# Reading a minibinder's interface with an NTF2 family protein

The target, a nuclear transport factor 2 family protein from a Flavobacteriaceae bacterium: MSGGISAQGEPKEEIKKVIQHFFNGLQTGDTISIKETLADKVVLQTAFNKEGESILRTDDFDKFLNAIGSKTPEDIWVEKLLSYTIQVDGNMANVWTPYEFYYNNKFSHCGVNSFQLFHNGEAWKIIYLMDTRRKEDCKTE

The starting binder, 67 residues long: VSEEFEREYDFFMDLLFSLFALDREYDEFMRRHGLEGNGEAEAIRRRIRRAIRAVRLLLINEFGVRF

A model of the two together, with the target as the first chain:
């Protein structure tokens, strides 16, 4: 019997696990888990509209991690990923995930996450994340 | 909303991190004085955390912050 299933058996399944691990870390406040999914340099951005203006924000990475690490059990965050669309070309991948975000059991916003990933020879790492967000017209899948 | 937006963002981010520091300092104060589990001390800490939650929610909803 061949070894069958390896850690590299399907790049898309491995990549999906990286995305899941990232959001599990974000939801639990586990900055170690989050950093395991990230490249040494990563860009985190959010695009949205406010009062008719198109806005693109870039997170300060250290502030992002510190705020996640300051999460308490009273902060119940759920990012519900509705679907995954994954494209792989060699050591590059992207992931498109429509989502809904809930804060303390109440709907907060929805949008899409767009990831870029790079395989460093050992693991897939997130090098870029941009999300959109809005309060209406959420995608269903 | 460009300069005003950035000033408001900076203000609420600074406020959020000041509240993180306050919560940490208050927790240390509670430990130094044996106040873990004290009803009044714990109630004050919950008020600090409620303020943190309000500011996080505002940053998430109005300023596109992911955390």
């Amino acid at each position: 019997m061949s070894g069958g299933i390896s850690a590299q058996g399907e790049p898309k399944e491995e990549i999906k696990k990286v995305i899941q691990h990232f959001f599990n870390g974000l939801q639990t406040g586990d900055t170690i888990s989050i950093k395991e999914t990230l490249a040494d340099k990563v860009v985190l951005q959010t695009a949205f509209n406010k009062e008719g203006e198109s806005i693109l924000r870039t997170d300060d990475f250290d502030k992002f991690l510190n705020a996640i690490g300051s999460k308490t059990p009273e902060d119940i965050w759920v990012e519900k990923l509705l679907s995954y669309t994954i494209q792989v070309d060699g050591n590059m991948a992207n992931v498109w995930t429509p989502y809904e975000f809930y804060y303390n059991n109440k709907f907060s916003h929805c949008g899409v996450n767009s990831f870029q990933l790079f395989h460093n020879g050992e693991a897939w790492k997130i090098i870029y994340l941009m999300d959109t967000r809005r309060k209406e017209d959420c995608k269903t899948e | 909303v460009s300069e005003e937006f950035e000033r408001e963002y900076d203000f609420f981010m600074d406020l959020l991190f000041s509240l993180f520091a306050l919560d940490r300092e208050y927790d240390e104060f509670m430990r130094r004085h044996g106040l873990e589990g004290n009803g009044e001390a714990e109630a004050i800490r919950r008020r600090i955390r409620r303020a943190i939650r309000a500011v996080r929610l505002l940053l998430i909803n109005e300023f596109g912050v992911r955390f």

The site spans a target helix carrying Lys63, Ala67 and Ile68, strands bearing Arg57, Trp77, Tyr103 and Arg133, and nearby loops. The binder meets it with two helices and a C-terminal tail. Every structure and binding outcome here is computed, and none comes from an experiment. Each design is compared with its parent, the best design up to that point.

## S2R/R49I/F67S

What follows from S2R/R49I/F67S? The design is predicted to bind worse. The binder's Phe67 rests against the target's Phe64, Ala67 and Ile68, whereas serine touches Ile68 and Trp77. Ile49 loosens the contact with target Thr72, and Arg2 finds no lasting partner. Lost hydrophobic packing is a plausible cause, though the swaps are not separated.

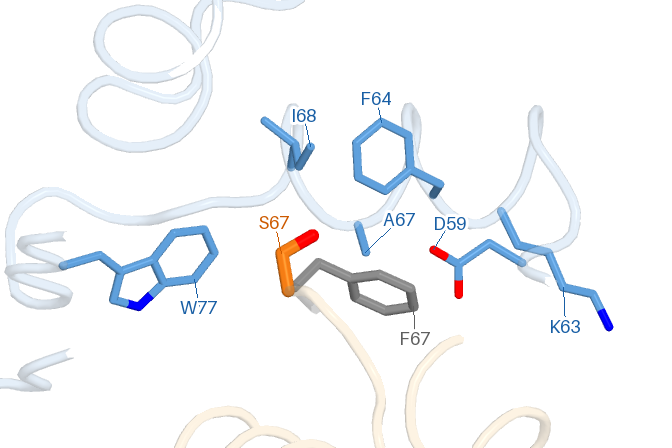
F67S, with the old side chain gray, the new one orange and target residues, including Phe64, Ala67 and Ile68, blue. Here and below, any dashes link polar atoms that lie close in one sampled model; the discussion ignores those that don't recur across predictions.

## D23N

Does the charge removed by D23N matter? Predicted binding is about the same. Asp23, in the binder's first helix, has no steady partner, and asparagine only grazes target Thr72.

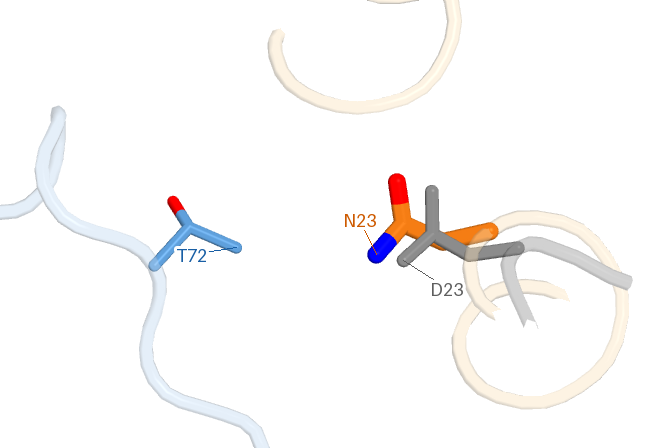
D23N beside target Thr72.

## R46P

How does the second helix take R46P? The design is predicted to bind much like its parent. Proline can strain a helix, but neither residue engages the target here. The binder's distant Arg66 trades a salt bridge with target Glu79 for one with Asp59.

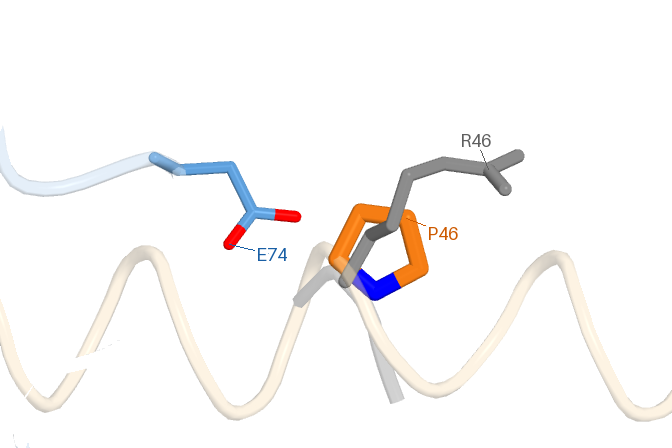
R46P near target Glu74.

## N61E/F67Y

What does N61E/F67Y do? It leaves predicted binding roughly level. The binder's Glu61 forms a salt bridge with target Lys135 and a hydrogen bond with Ser108. Tyr67 keeps phenylalanine's contacts and also reaches target Asp59 and Lys63, suggesting that a similar ring fits, though the additions bring no clear gain.

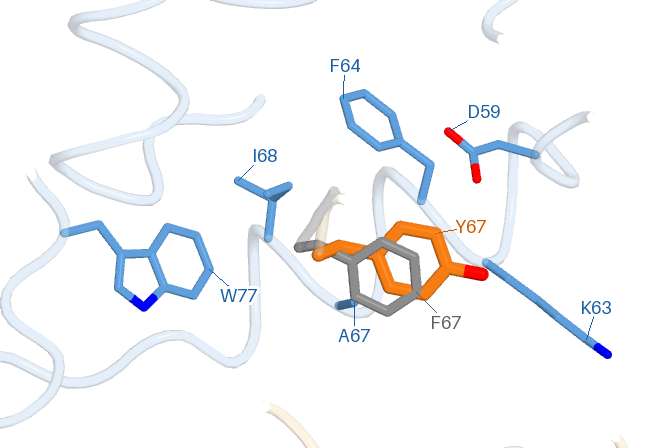
F67Y among target Asp59, Lys63, Phe64, Ala67 and Ile68.

## N61K/F63H

How does N61K/F63H compare? Predicted binding hardly moves. The binder's Lys61 loses the hydrogen bond to target Lys135, while His63 retains a backbone bond to target Arg57. New salt bridges, including binder Glu62 to Lys135, may compensate.

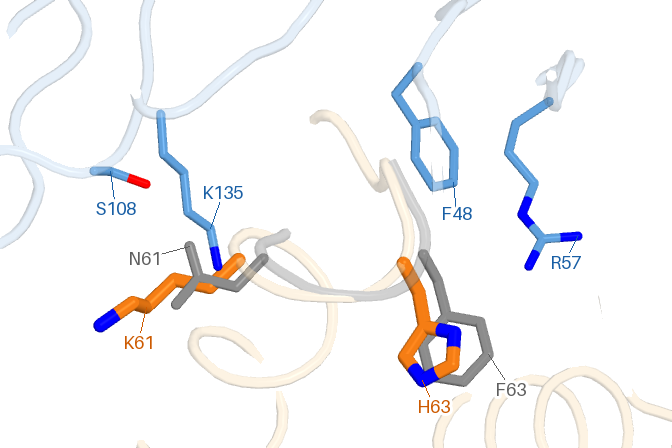
N61K/F63H with target Phe48, Arg57, Ser108 and Lys135.

## F17I/E62P/F67N

What comes of F17I/E62P/F67N? The design is predicted to bind far worse, and no reliable pose emerges. In the parent, Phe17 and Phe67 lie against the target helix and Glu62 pairs with target Lys50. Removing both rings and the charge while constraining the backbone may be too much, but no one swap can be blamed.

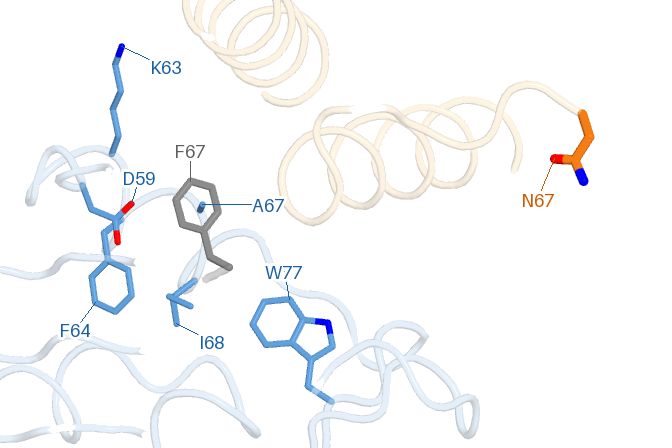
F67N laid onto the parent's pose, near target Phe64, Ala67 and Ile68.

## F5L/R56K/E62D

Where does F5L/R56K/E62D leave the binder? It is predicted to bind worse. Leu5 keeps target Ile55 but loses Phe48 and Lys50. Lys56 still touches target Trp77 but lacks arginine's hydrogen bond to the Ala67 backbone, and Asp62 exchanges the salt bridge to target Lys50 for a backbone bond. Similar chemistry evidently need not preserve reach or geometry.

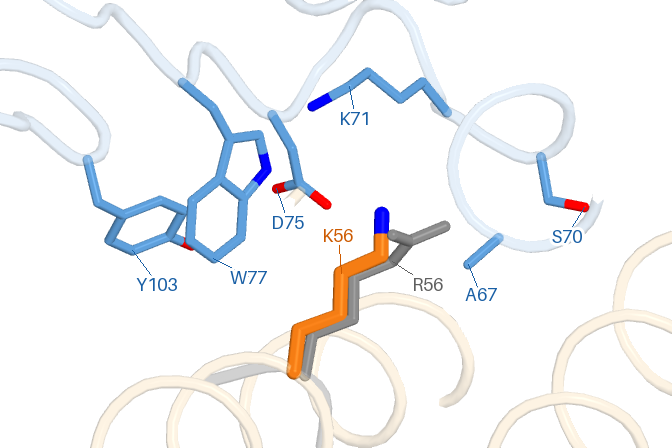
R56K near target Ala67, Asp75 and Trp77.

## F5E/F20L

What happens to the first helix with F5E/F20L? The design is predicted to bind better and becomes the parent. Its own new contacts do not explain this: Glu5 abandons packing on target Phe48, Lys50 and Ile55 and sits near the like-charged Glu53, while Leu20 keeps Ser70 but loses Ala67. The binder may settle differently, since its Asp10 now pairs with target Lys63 and its Arg56 touches target Asp75.

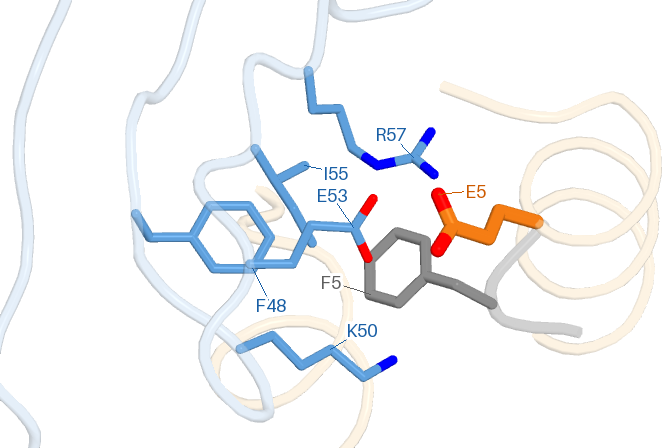
F5E with target Phe48, Lys50, Glu53 and Ile55.

## F67W

How does the larger ring of F67W fare? It is predicted to bind worse. The parent's Phe67 lies against target Ala67, Ile68 and Trp77. Tryptophan keeps Ile68, touches Phe64 and hydrogen-bonds to Asp59, but leaves Ala67 and Trp77. This lone swap suggests that the pocket suits a smaller ring.

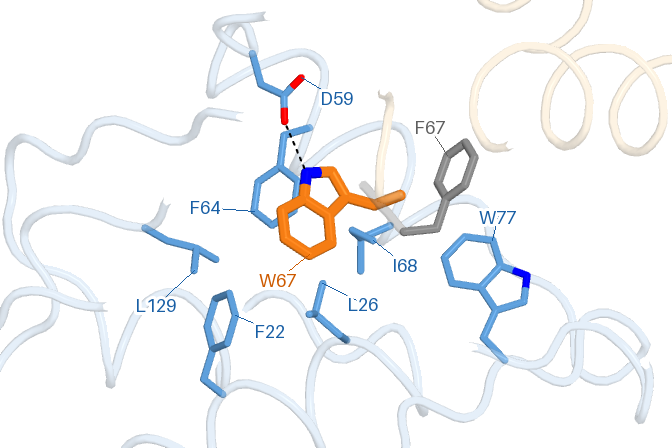
F67W among target Asp59, Phe64, Ile68 and Trp77.

## F17Y/L20T/V65A

What is the effect of F17Y/L20T/V65A? Predicted binding is far worse. The binder's Tyr17 gains target Asp62 but loses Ala67, Thr20 touches target Asn66 and Ser70, and Ala65 keeps the backbone bond to target Arg133. Binder Arg53 also leaves target Tyr103. These modest shifts do not readily explain so large a drop.

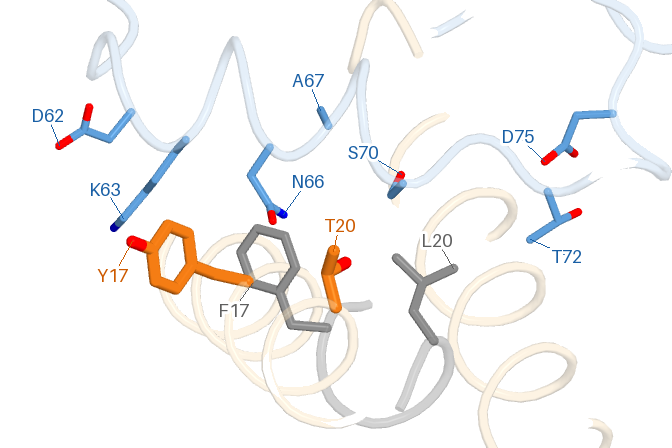
F17Y/L20T along target Asp62, Lys63, Asn66, Ala67 and Ser70.

## L20S

What does L20S change? The design is predicted to bind better and is carried forward. Leucine packs against target Ser70, which serine only brushes. Meanwhile, binder Leu16 meets target Ala67, Asp14 replaces Asp10 as the partner of target Lys63, and Tyr9 bonds to the backbone of target Asp60. A small polar residue may let the first helix seat more comfortably.

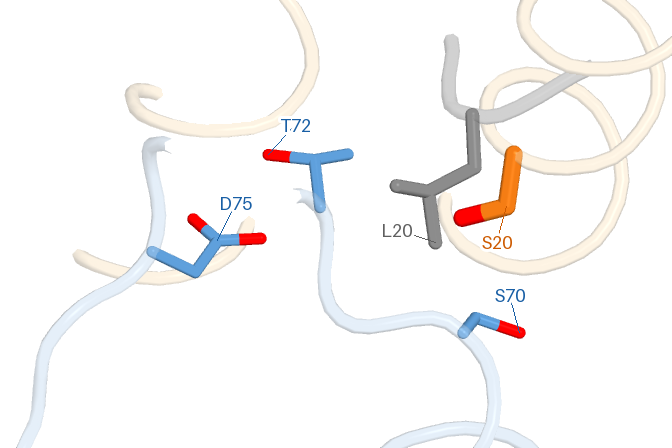
L20S near target Ser70, Thr72 and Asp75.

## L16I/F63W

How does L16I/F63W turn out? It is predicted to bind far worse. The binder's Ile16 scarcely reaches target Ala67, and Trp63 keeps its backbone bond to target Arg57 but no longer packs there. Neighboring Gly64 loses its backbone bond to target Thr46. The larger ring may displace the tail, though either swap could be responsible.

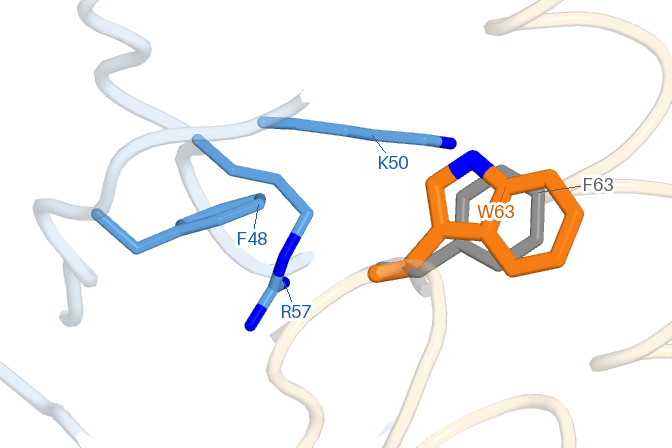
F63W with target Phe48, Lys50 and Arg57.

## L16E/F17Y/F67M

What results from L16E/F17Y/F67M? Binding is predicted to be far worse, with no dependable pose to inspect. In the parent, Leu16 touches target Ala67, Phe17 touches Asn66, and Phe67 occupies the hydrophobic pocket. A charge facing alanine could be costly, as could losing the tail's ring. Tyr17 again accompanies a large drop, but never appears alone.

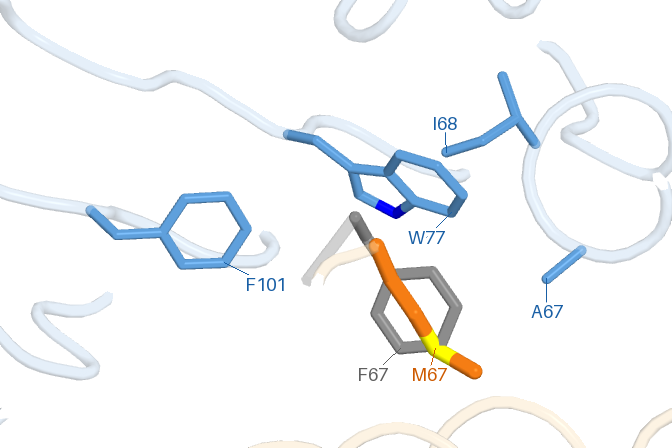
F67M near target Ala67, Ile68, Trp77 and Phe101.

## Y9G/R53Y

Does Y9G/R53Y shift the balance? Predicted binding stays about even. Gly9 gives up contacts with target Arg57 and Asp60. Tyr53 loses the salt bridge to target Glu74 but packs against Tyr103 and Asn104. Binder Phe17 regains target Lys63 and Ala67, so gains may offset losses.

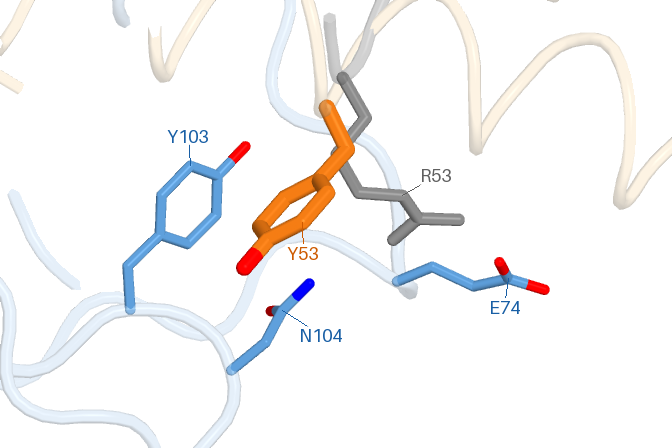
R53Y with target Glu74, Tyr103 and Asn104.

## D14W/E62F

What about D14W/E62F, which replaces acids with rings? The design is predicted to bind about as well as its parent. Trp14 loses the salt bridge to target Lys63, but binder Asp10 takes it over. Phe62 loses the bridge to target Lys50 while keeping the backbone bond. Neither acid seems indispensable.

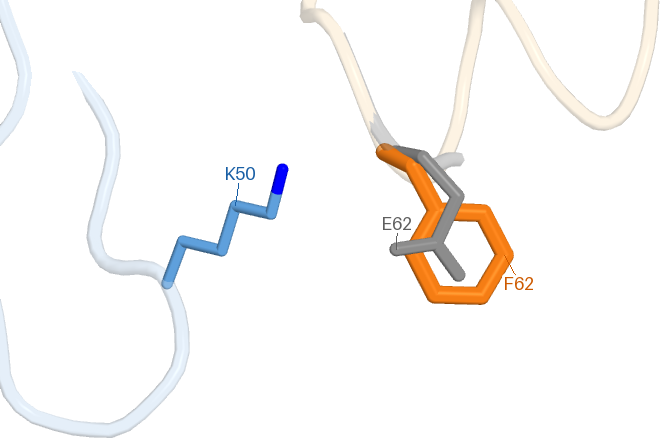
E62F beside target Lys50.

## R53M/L58I/N61D

How does the second helix respond to R53M/L58I/N61D? The design is predicted to bind better and is kept. Met53 drops the salt bridge to target Glu74 but still packs on Tyr103, and Ile58, like leucine, makes no steady contact. Asp61 turns a hydrogen bond with target Lys135 into a salt bridge. That pairing may help, but Glu61 made it earlier without a net gain, so the credit remains unassigned.

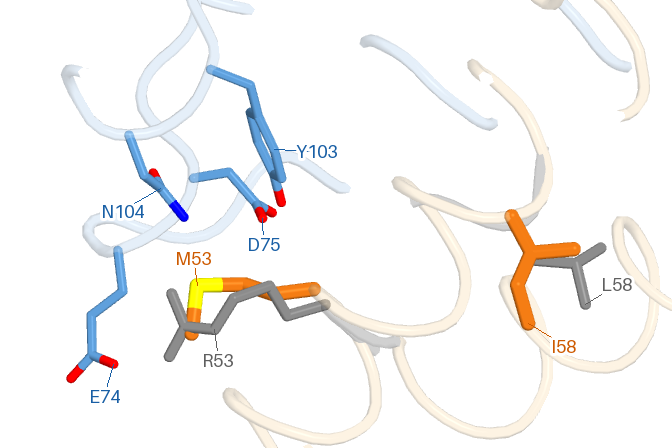
R53M/L58I near target Glu74, Asp75, Tyr103 and Asn104.

## What this target wants

The best design combines F5E, F20S, R53M, L58I and N61D. It has a confidently modelled interface and is predicted to bind far better than the start.

Its sequence: VSEEEEREYDFFMDLLFSLSALDREYDEFMRRHGLEGNGEAEAIRRRIRRAIMAVRLILIDEFGVRF

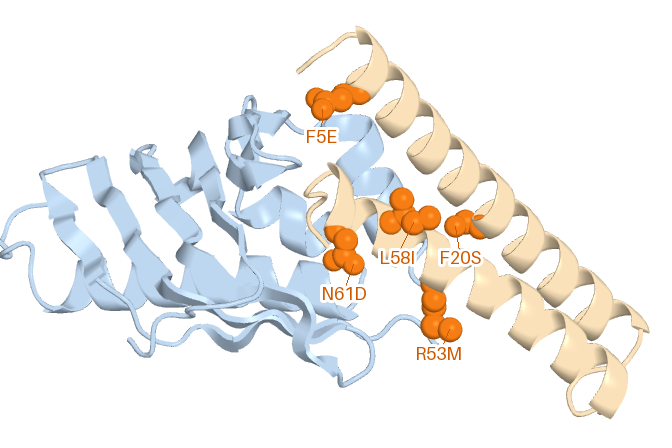
The final complex, with the target pale blue, the binder pale orange and side chains that differ from the start as orange spheres.

In the binder's tail, the predictions favor Phe67 against target Ala67, Ile68 and Trp77, with tyrosine apparently tolerated. Binder residues 63 to 65 make backbone bonds to target Thr46, Arg57 and Arg133, while Arg66, never swapped, pairs with target Asp59 and Asp131.

On the first helix, they favor Leu16 and Phe17 against the target helix and a small polar Ser20, which hydrogen-bonds to target Ser70 in the final model. Position 5 needs no ring. On the second helix, Arg56 links target Ala67, Ser70 and Asp75, and nonpolar Met53, Leu57 and Ile60 cover target Tyr103. Acids at binder positions 10, 61 and 62 complement target Lys63, Lys135 and Lys50, though no single pairing is shown to be essential.

The clearest thing to avoid is tryptophan at binder position 67. Small polar residues or methionine there, swaps at 16 or 17, Lys56, Pro62 and Trp63 also accompany worse predicted binding, but only in combination with other swaps.